Tuning a helical minibinder against an anti-sigma factor antagonist

The starting design is a three-helix, 67-residue minibinder modelled against an anti-sigma factor antagonist from Thermomonosporaceae.

Target sequence: MRQLTLTTRGRDGCAVISLRGELDIASADDLRRHLHAARRTHGDHLVLDLDDLEFMDSHGLSVIIGCHKAVTAGAGSLALTGARPIVRRTLQITGLDRRLSLYDTVEEATASTARTARTAPAPAPPAGEAATRPEATPA

Starting binder: MLSPRERRILEALKEDAQFLLKYGSPGDFEAFRRLPPGERREVRRRNRERTIEALRIYEREQERARQ

Predicted structure:
Amino acid sequence: MRQLTLTTRGRDGCAVISLRGELDIASADDLRRHLHAARRTHGDHLVLDLDDLEFMDSHGLSVIIGCHKAVTAGAGSLALTGARPIVRRTLQITGLDRRLSLYDTVEEATASTARTARTAPAPAPPAGEAATRPEATPA
Amino acid sequence: MLSPRERRILEALKEDAQFLLKYGSPGDFEAFRRLPPGERREVRRRNRERTIEALRIYEREQERARQ
Repeated sequence: MRQLTLTTRGRDGCAVISLRGELDIASADDLRRHLHAARRTHGDHLVLDLDDLEFMDSHGLSVIIGCHKAVTAGAGSLALTGARPIVRRTLQITGLDRRLSLYDTVEEATASTARTARTAPAPAPPAGEAATRPEATPA
Repeated sequence: MLSPRERRILEALKEDAQFLLKYGSPGDFEAFRRLPPGERREVRRRNRERTIEALRIYEREQERARQ
């Protein structure tokens, strides 16, 4: 049984999360918790390095979608890099290849995120949004 | 040209992901973890087989569309 291995490092203002192994019902919750911790340490600009990810099913997709929604609700971002053909086709079937930022390399993703971060203002505390702390489940 | 069965298989992958996002919870993962080890392996095997079948159908249709 292949396990999911997750590591995180900071790079160019992003958290780069490397996934190795299989992302399915047995491991998707591990990814969700890992992403939550990575956001607390490194902020909401995330790059998922899928170069060593061998397989992904709908449970894995749901965690990635949830994380994307969570970070883009603020000024954050989520990019995917290095998807192997089997994983890339899973993204294509679901249409996520058109909704998510896909790159070939981490360098390309971090460069694109740096442009986005430079043009996005820091989250300001306007009365309607900053005064409220919604109870959202982060990815 | 996709048969109705093949179309349902492809759409099921999309729908599973959207359903889990909308209605899934830590309880769903907990229920899986409480299964006996043999049952956990079988659930993983079945989910993998369904996903692979959808990918094969999709790949075949993509090749056909390019010809």

The binder's first helix lies along the target's S58, H59, I65 and T94, and its second covers I25 through D29. Its third runs from the target's acidic E22 and D24, past F55, to R89 and I93. All structures and binding effects here come from calculation, and none is an experimental observation. Each mutant is compared with the baseline, the best design up to that point.

We begin with F29->M and Y58->D. The binder's F29 rests on the target's A28 and D29, and its Y58 on R89, Q92 and I93. The pair is predicted to be harmful. M29 keeps the same partners, but D58 reaches only I93, so losing the ring's broad surface may be the cost.

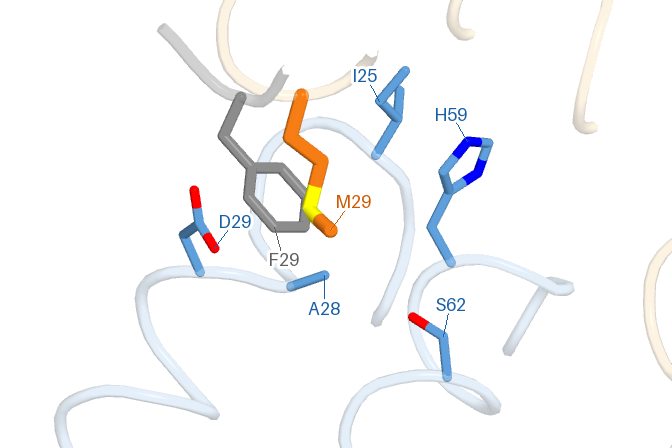
F29->M beside target A28, D29 and H59, with the old side chain gray, the new one orange and target residues blue. Throughout, dashed lines are the polar contacts of just the one model drawn; the description keeps to bonds found in a majority of the models.

Next come K14->R, where the lysine lies against target T94, and D28->R, where the aspartate has no steady partner. This mutant scores above the start and becomes the baseline. R14 hydrogen bonds to the backbone of target I93, and R28 to target H59. Arginine's reach and hydrogen-bond donors probably help, though either replacement could be responsible.

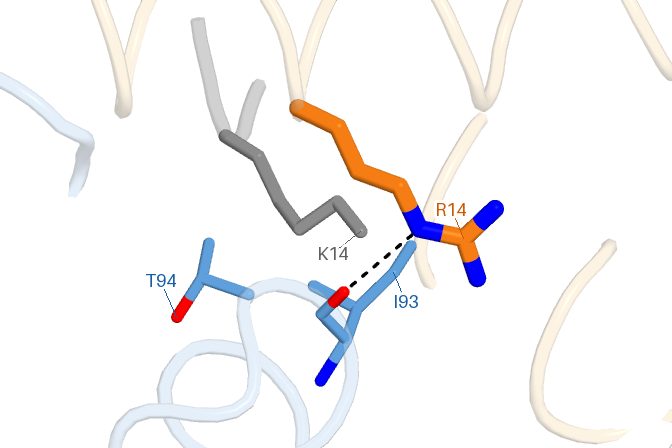
K14->R beside target I93 and T94.

F29->L swaps out a ring that now touches target A28, D29 and V63. The change is predicted to be harmless but brings no gain, so F29 stays. Leucine settles against target I25 and A28, suggesting that this site does not require an aromatic.

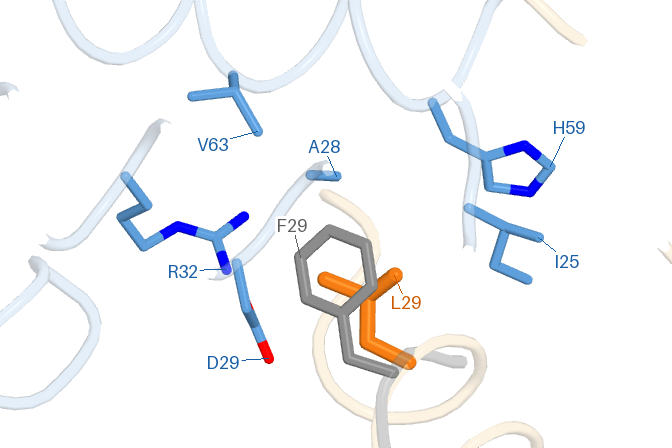
F29->L among target I25, A28, D29 and V63.

F29->K replaces the same ring, together with A17->L at an alanine touching target T94. The calculation disfavors the pair. L17 adds contacts with target L61 and L96, while K29 pairs with D29 but leaves A28 and V63 and approaches the positive R32. Charge repulsion or crowding by leucine could outweigh the gains.

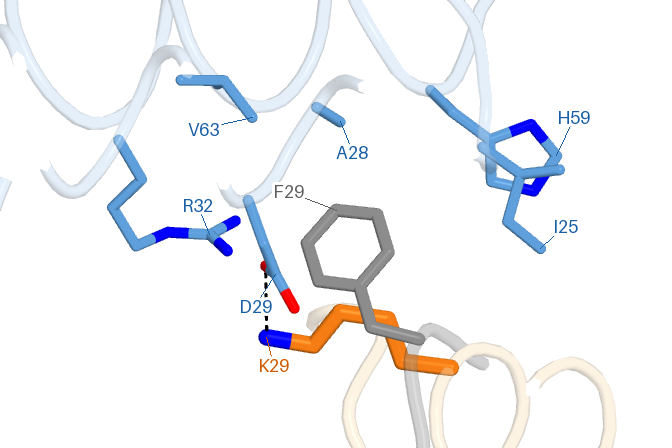
F29->K near target A28, D29, R32 and V63.

L21->F alters a leucine lying on target I65 and L96, and R33->H removes an arginine that pairs with target D29 but sits near the target's own R33. The mutant scores level with the baseline and is not kept. F21 spreads onto target L61, S62 and T94, while H33 only grazes A26. The effects may cancel, or both may be small.

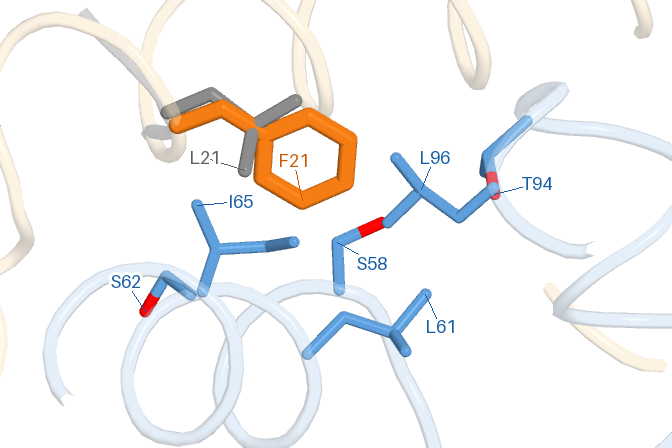
L21->F among target L61, S62, I65, T94 and L96.

R48->P replaces an arginine that forms a salt bridge with target E22 and leans on F55. It is predicted to destabilize the complex severely, and no reliable binding mode emerges. Proline cannot make the salt bridge and probably also distorts the third helix.

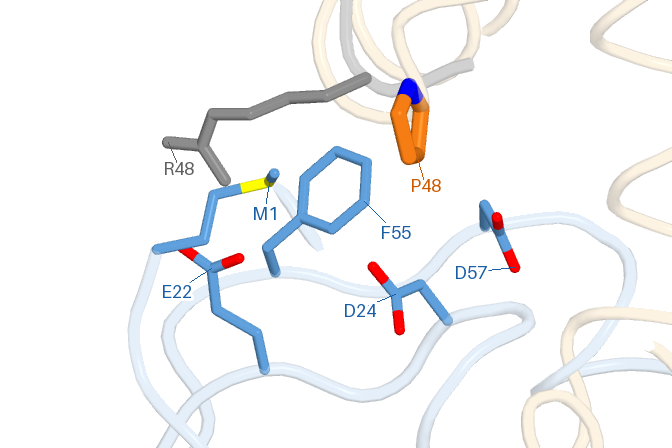
R48->P laid onto the earlier design's pose, near target E22, D24 and F55.

R33->K returns to the binder arginine lying between target D29 and R33. The calculation is indifferent, and arginine stays. Lysine reproduces both the salt bridge and the nearby like charge.

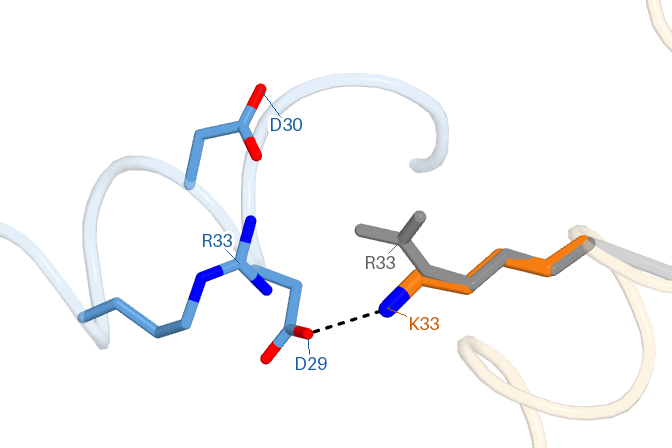
Binder R33->K facing target D29, D30 and R33.

The next mutant combines L13->K, R44->L and A54->Q. L13 touches target I93, A54 just brushes it, and R44 lies on M1 and A26 while pairing with D24. The result scores far below the baseline. K13 gains a hydrogen bond to target S58 and Q54 changes little, but L44 puts a hydrocarbon against D24. That lost salt bridge is a plausible cause, though it is not tested alone.

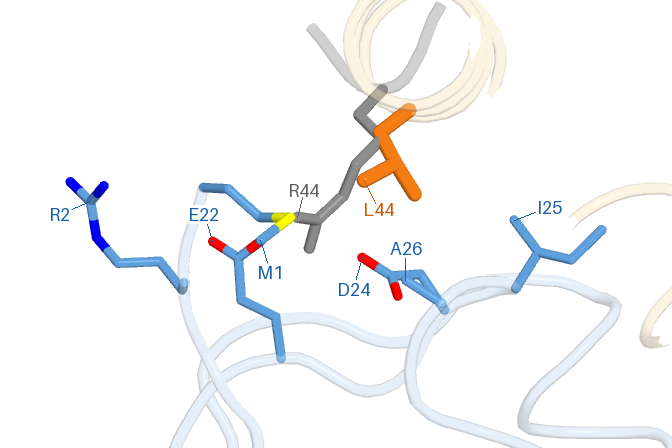
R44->L near target M1, E22, D24 and A26.

L55->N changes a leucine nestled against target I86, R89 and T90. The replacement is predicted to stabilize the complex and joins the baseline. Asparagine still touches I86 and adds hydrogen bonds to R89 and T90. Its small amide apparently satisfies polar groups that leucine could only cover.

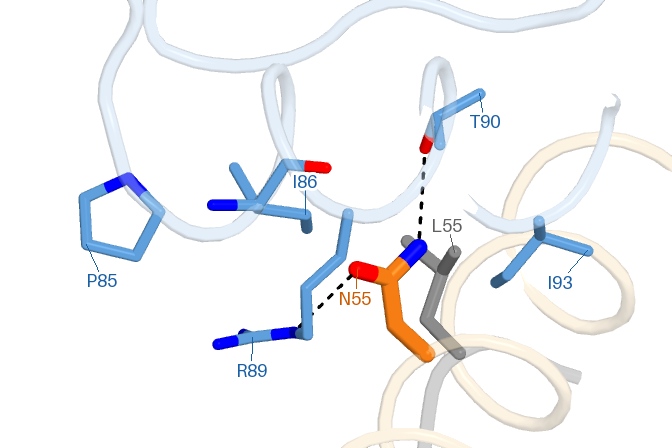
L55->N among target I86, R89 and T90.

P26->G involves a binder residue with no lasting target contact. It is predicted to be neutral and is not retained. Glycine finds no partner either, and the small shifts in neighboring contacts seem unimportant.

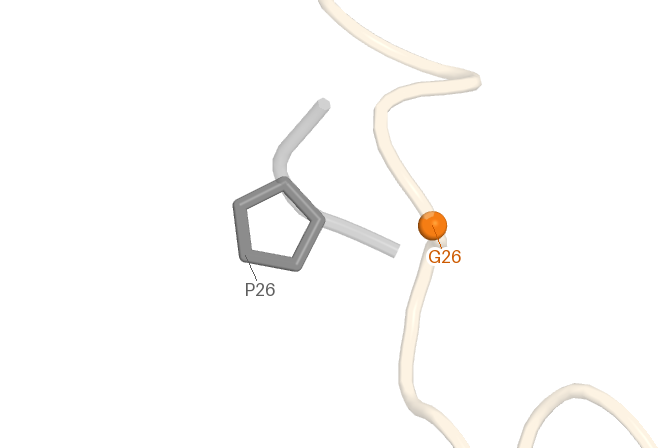
P26->G with the old binder laid onto the new pose and no target residue close enough to draw.

R14->D, R33->L and R48->Y remove arginines that engage, respectively, the target's I93 backbone, D29, and E22 and F55. The calculation strongly disfavors this mutant and cannot place it with confidence. Stripping positive charge from opposite acidic residues is a likely reason, but the blame cannot be divided.

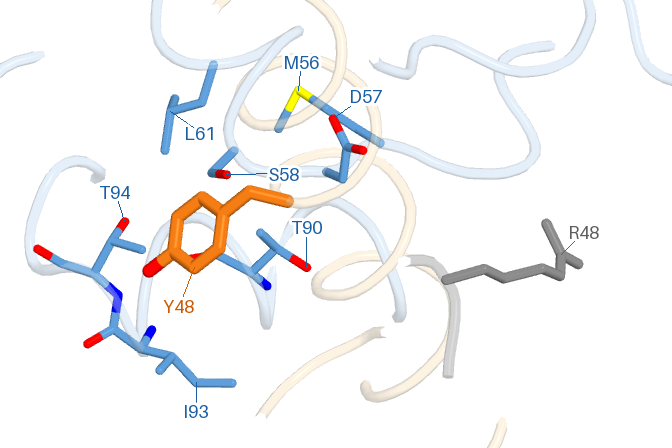
R48->Y laid onto the earlier design's pose, with target M56, D57, S58 and T90 among the residues drawn.

R33->L also appears with N55->F and E59->M. The old residues supply the salt bridge to target D29, the hydrogen bonds to R89 and T90, and a salt bridge to R89. This combination is predicted to be harmful. L33 loses contact, F55 lies on target P85, I86 and R89, and M59 merely rests on R89. Nonpolar contact seems a poor substitute for these polar interactions.

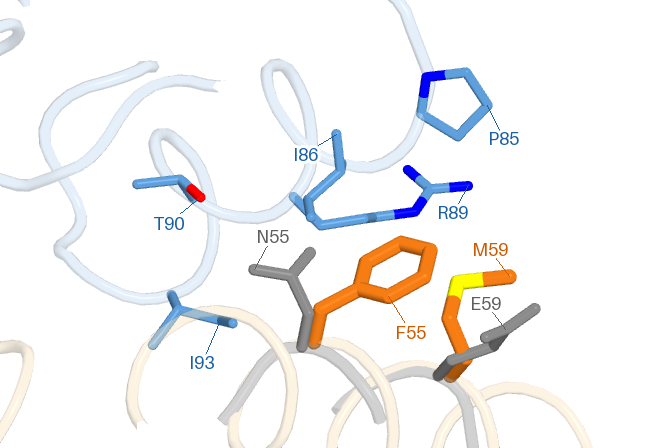
N55->F and E59->M near target P85, I86, R89 and T90.

Then come L21->I, N47->Y and T51->V. L21 touches target S62, I65 and L96, N47 skims I25, D57 and H59, and T51 sits on F55. Together they are predicted to be helpful, and all are carried forward. I21 keeps the same partners, Y47 packs against target I25 and H59, V51 meets F55 and D57, and the binder's I52 now reaches F55 too. Fuller packing by the third helix probably contributes, although no replacement is isolated.

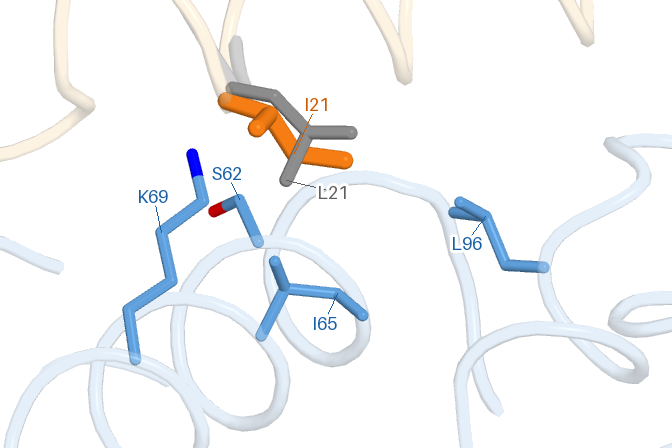
L21->I beside target S62, I65 and L96.

L20->H changes a leucine on target S58 and H59, while Q62->E changes a glutamine at the fringe of R89 and Q92. The mutant scores about the same as the baseline, which stands. H20 keeps only H59, and E62 forms salt bridges with target R88 and R89. Such exposed ion pairs may add little, or be offset by lost packing.

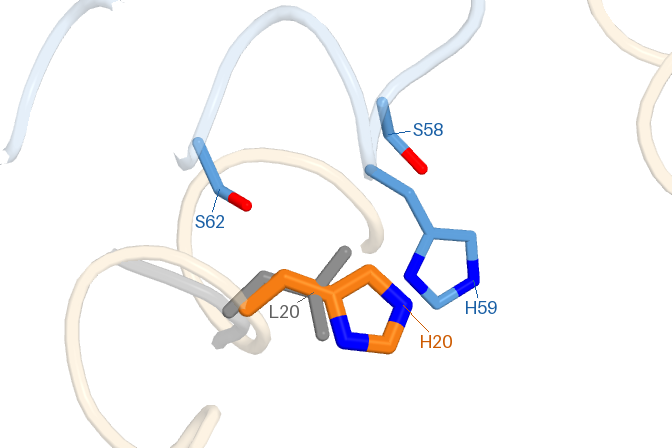
L20->H near target S58, H59 and S62.

L20->D replaces that same leucine, along with Y23->Q, which has no steady target partner, and F32->Y, on target I25 and A26. The set is predicted to destabilize the complex. Q23 stays free and Y32 keeps the old contacts, while D20 hydrogen bonds to target S58 but leaves H59. The binder's F29 also loses H59, so poorer coverage of that histidine may matter.

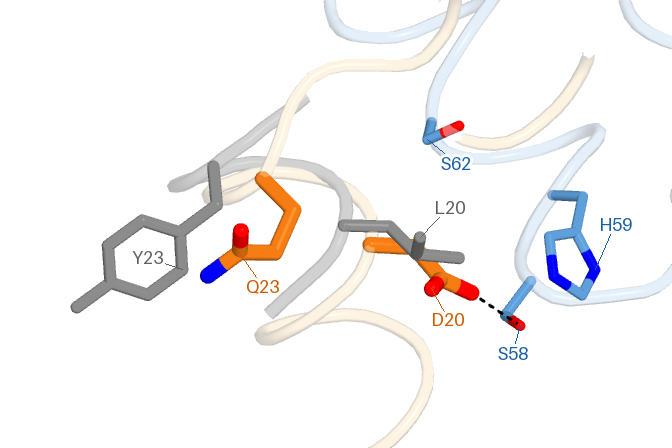
L20->D and Y23->Q, with target S58, H59 and S62.

I21->L and N55->L restore the original leucines, where I21 touches target S62, I65 and L96 and N55 bonds to R89 and T90. This mutant scores below the baseline. L21 loses S62, and L55 trades the hydrogen bonds for packing on I86, R89 and I93. That agrees with the earlier preference for asparagine, though position 21 may contribute.

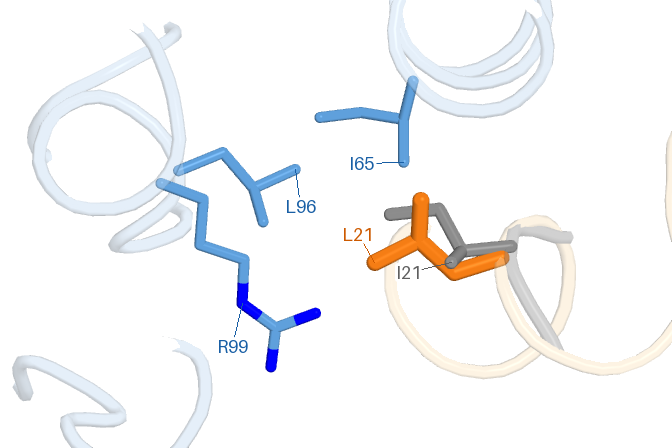
I21->L near target I65, L96 and R99, with the old binder laid onto the new pose.

E59->Q neutralizes the glutamate paired with target R89. It is predicted to be harmless, with no advantage, and E59 remains. Glutamine still lies against R89, and the binder's Q62 gains a hydrogen bond to target Q92, so this salt bridge looks dispensable.

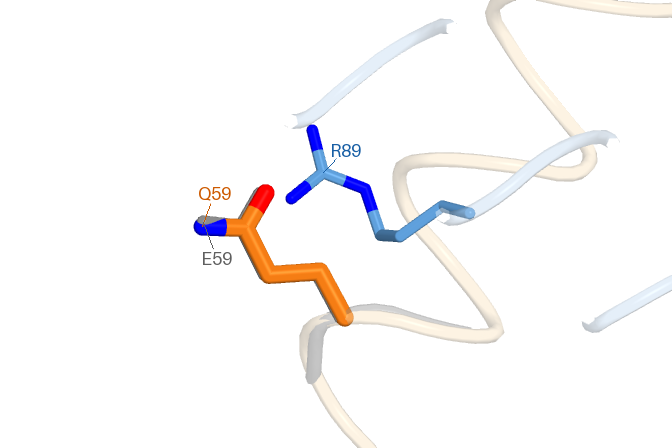
E59->Q beside target R89.

E61->D shortens a binder side chain with no steady hold on the target. The predicted binding is essentially unchanged, and the baseline stays. Aspartate keeps the charge and likewise finds no partner.

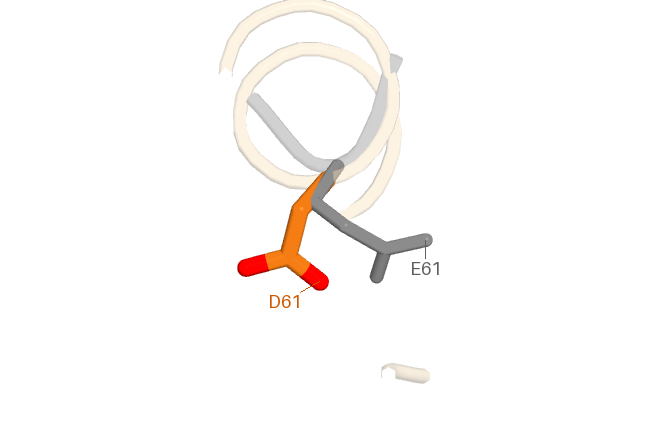
E61->D, with no target residue close enough to draw.

The best design carries K14->R, L21->I, D28->R, N47->Y, T51->V and L55->N. It scores far above the start, and its interface is predicted with confidence.

Final binder: MLSPRERRILEALREDAQFLIKYGSPGRFEAFRRLPPGERREVRRRYRERVIEANRIYEREQERARQ

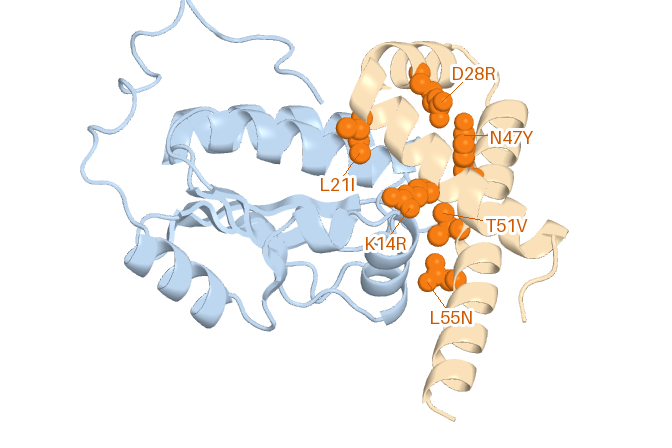
The final complex, with the target pale blue, the binder pale orange and side chains that differ from the start as orange spheres.

For this target, the predictions favor positive binder residues at 44 and 48, facing the target's D24 and E22, and a small amide at 55, bonding to R89 and T90. Arginines at 14 and 28, beside target T94 and H59, are favored as a pair. The packing wants largely nonpolar side chains: I21 on target I65 and L96, phenylalanine or leucine at 29 on A28, F32 and Y47 on I25, V51 on F55, and Y58 on I93. Binder positions 26, 33, 59 and 61 tolerate the single replacements tried.

The calculations argue against proline at 48 and, on evidence from combined replacements, against charges at 20, 29 or 58 and against exchanging the polar groups at 44, 48 or 55 for nonpolar bulk.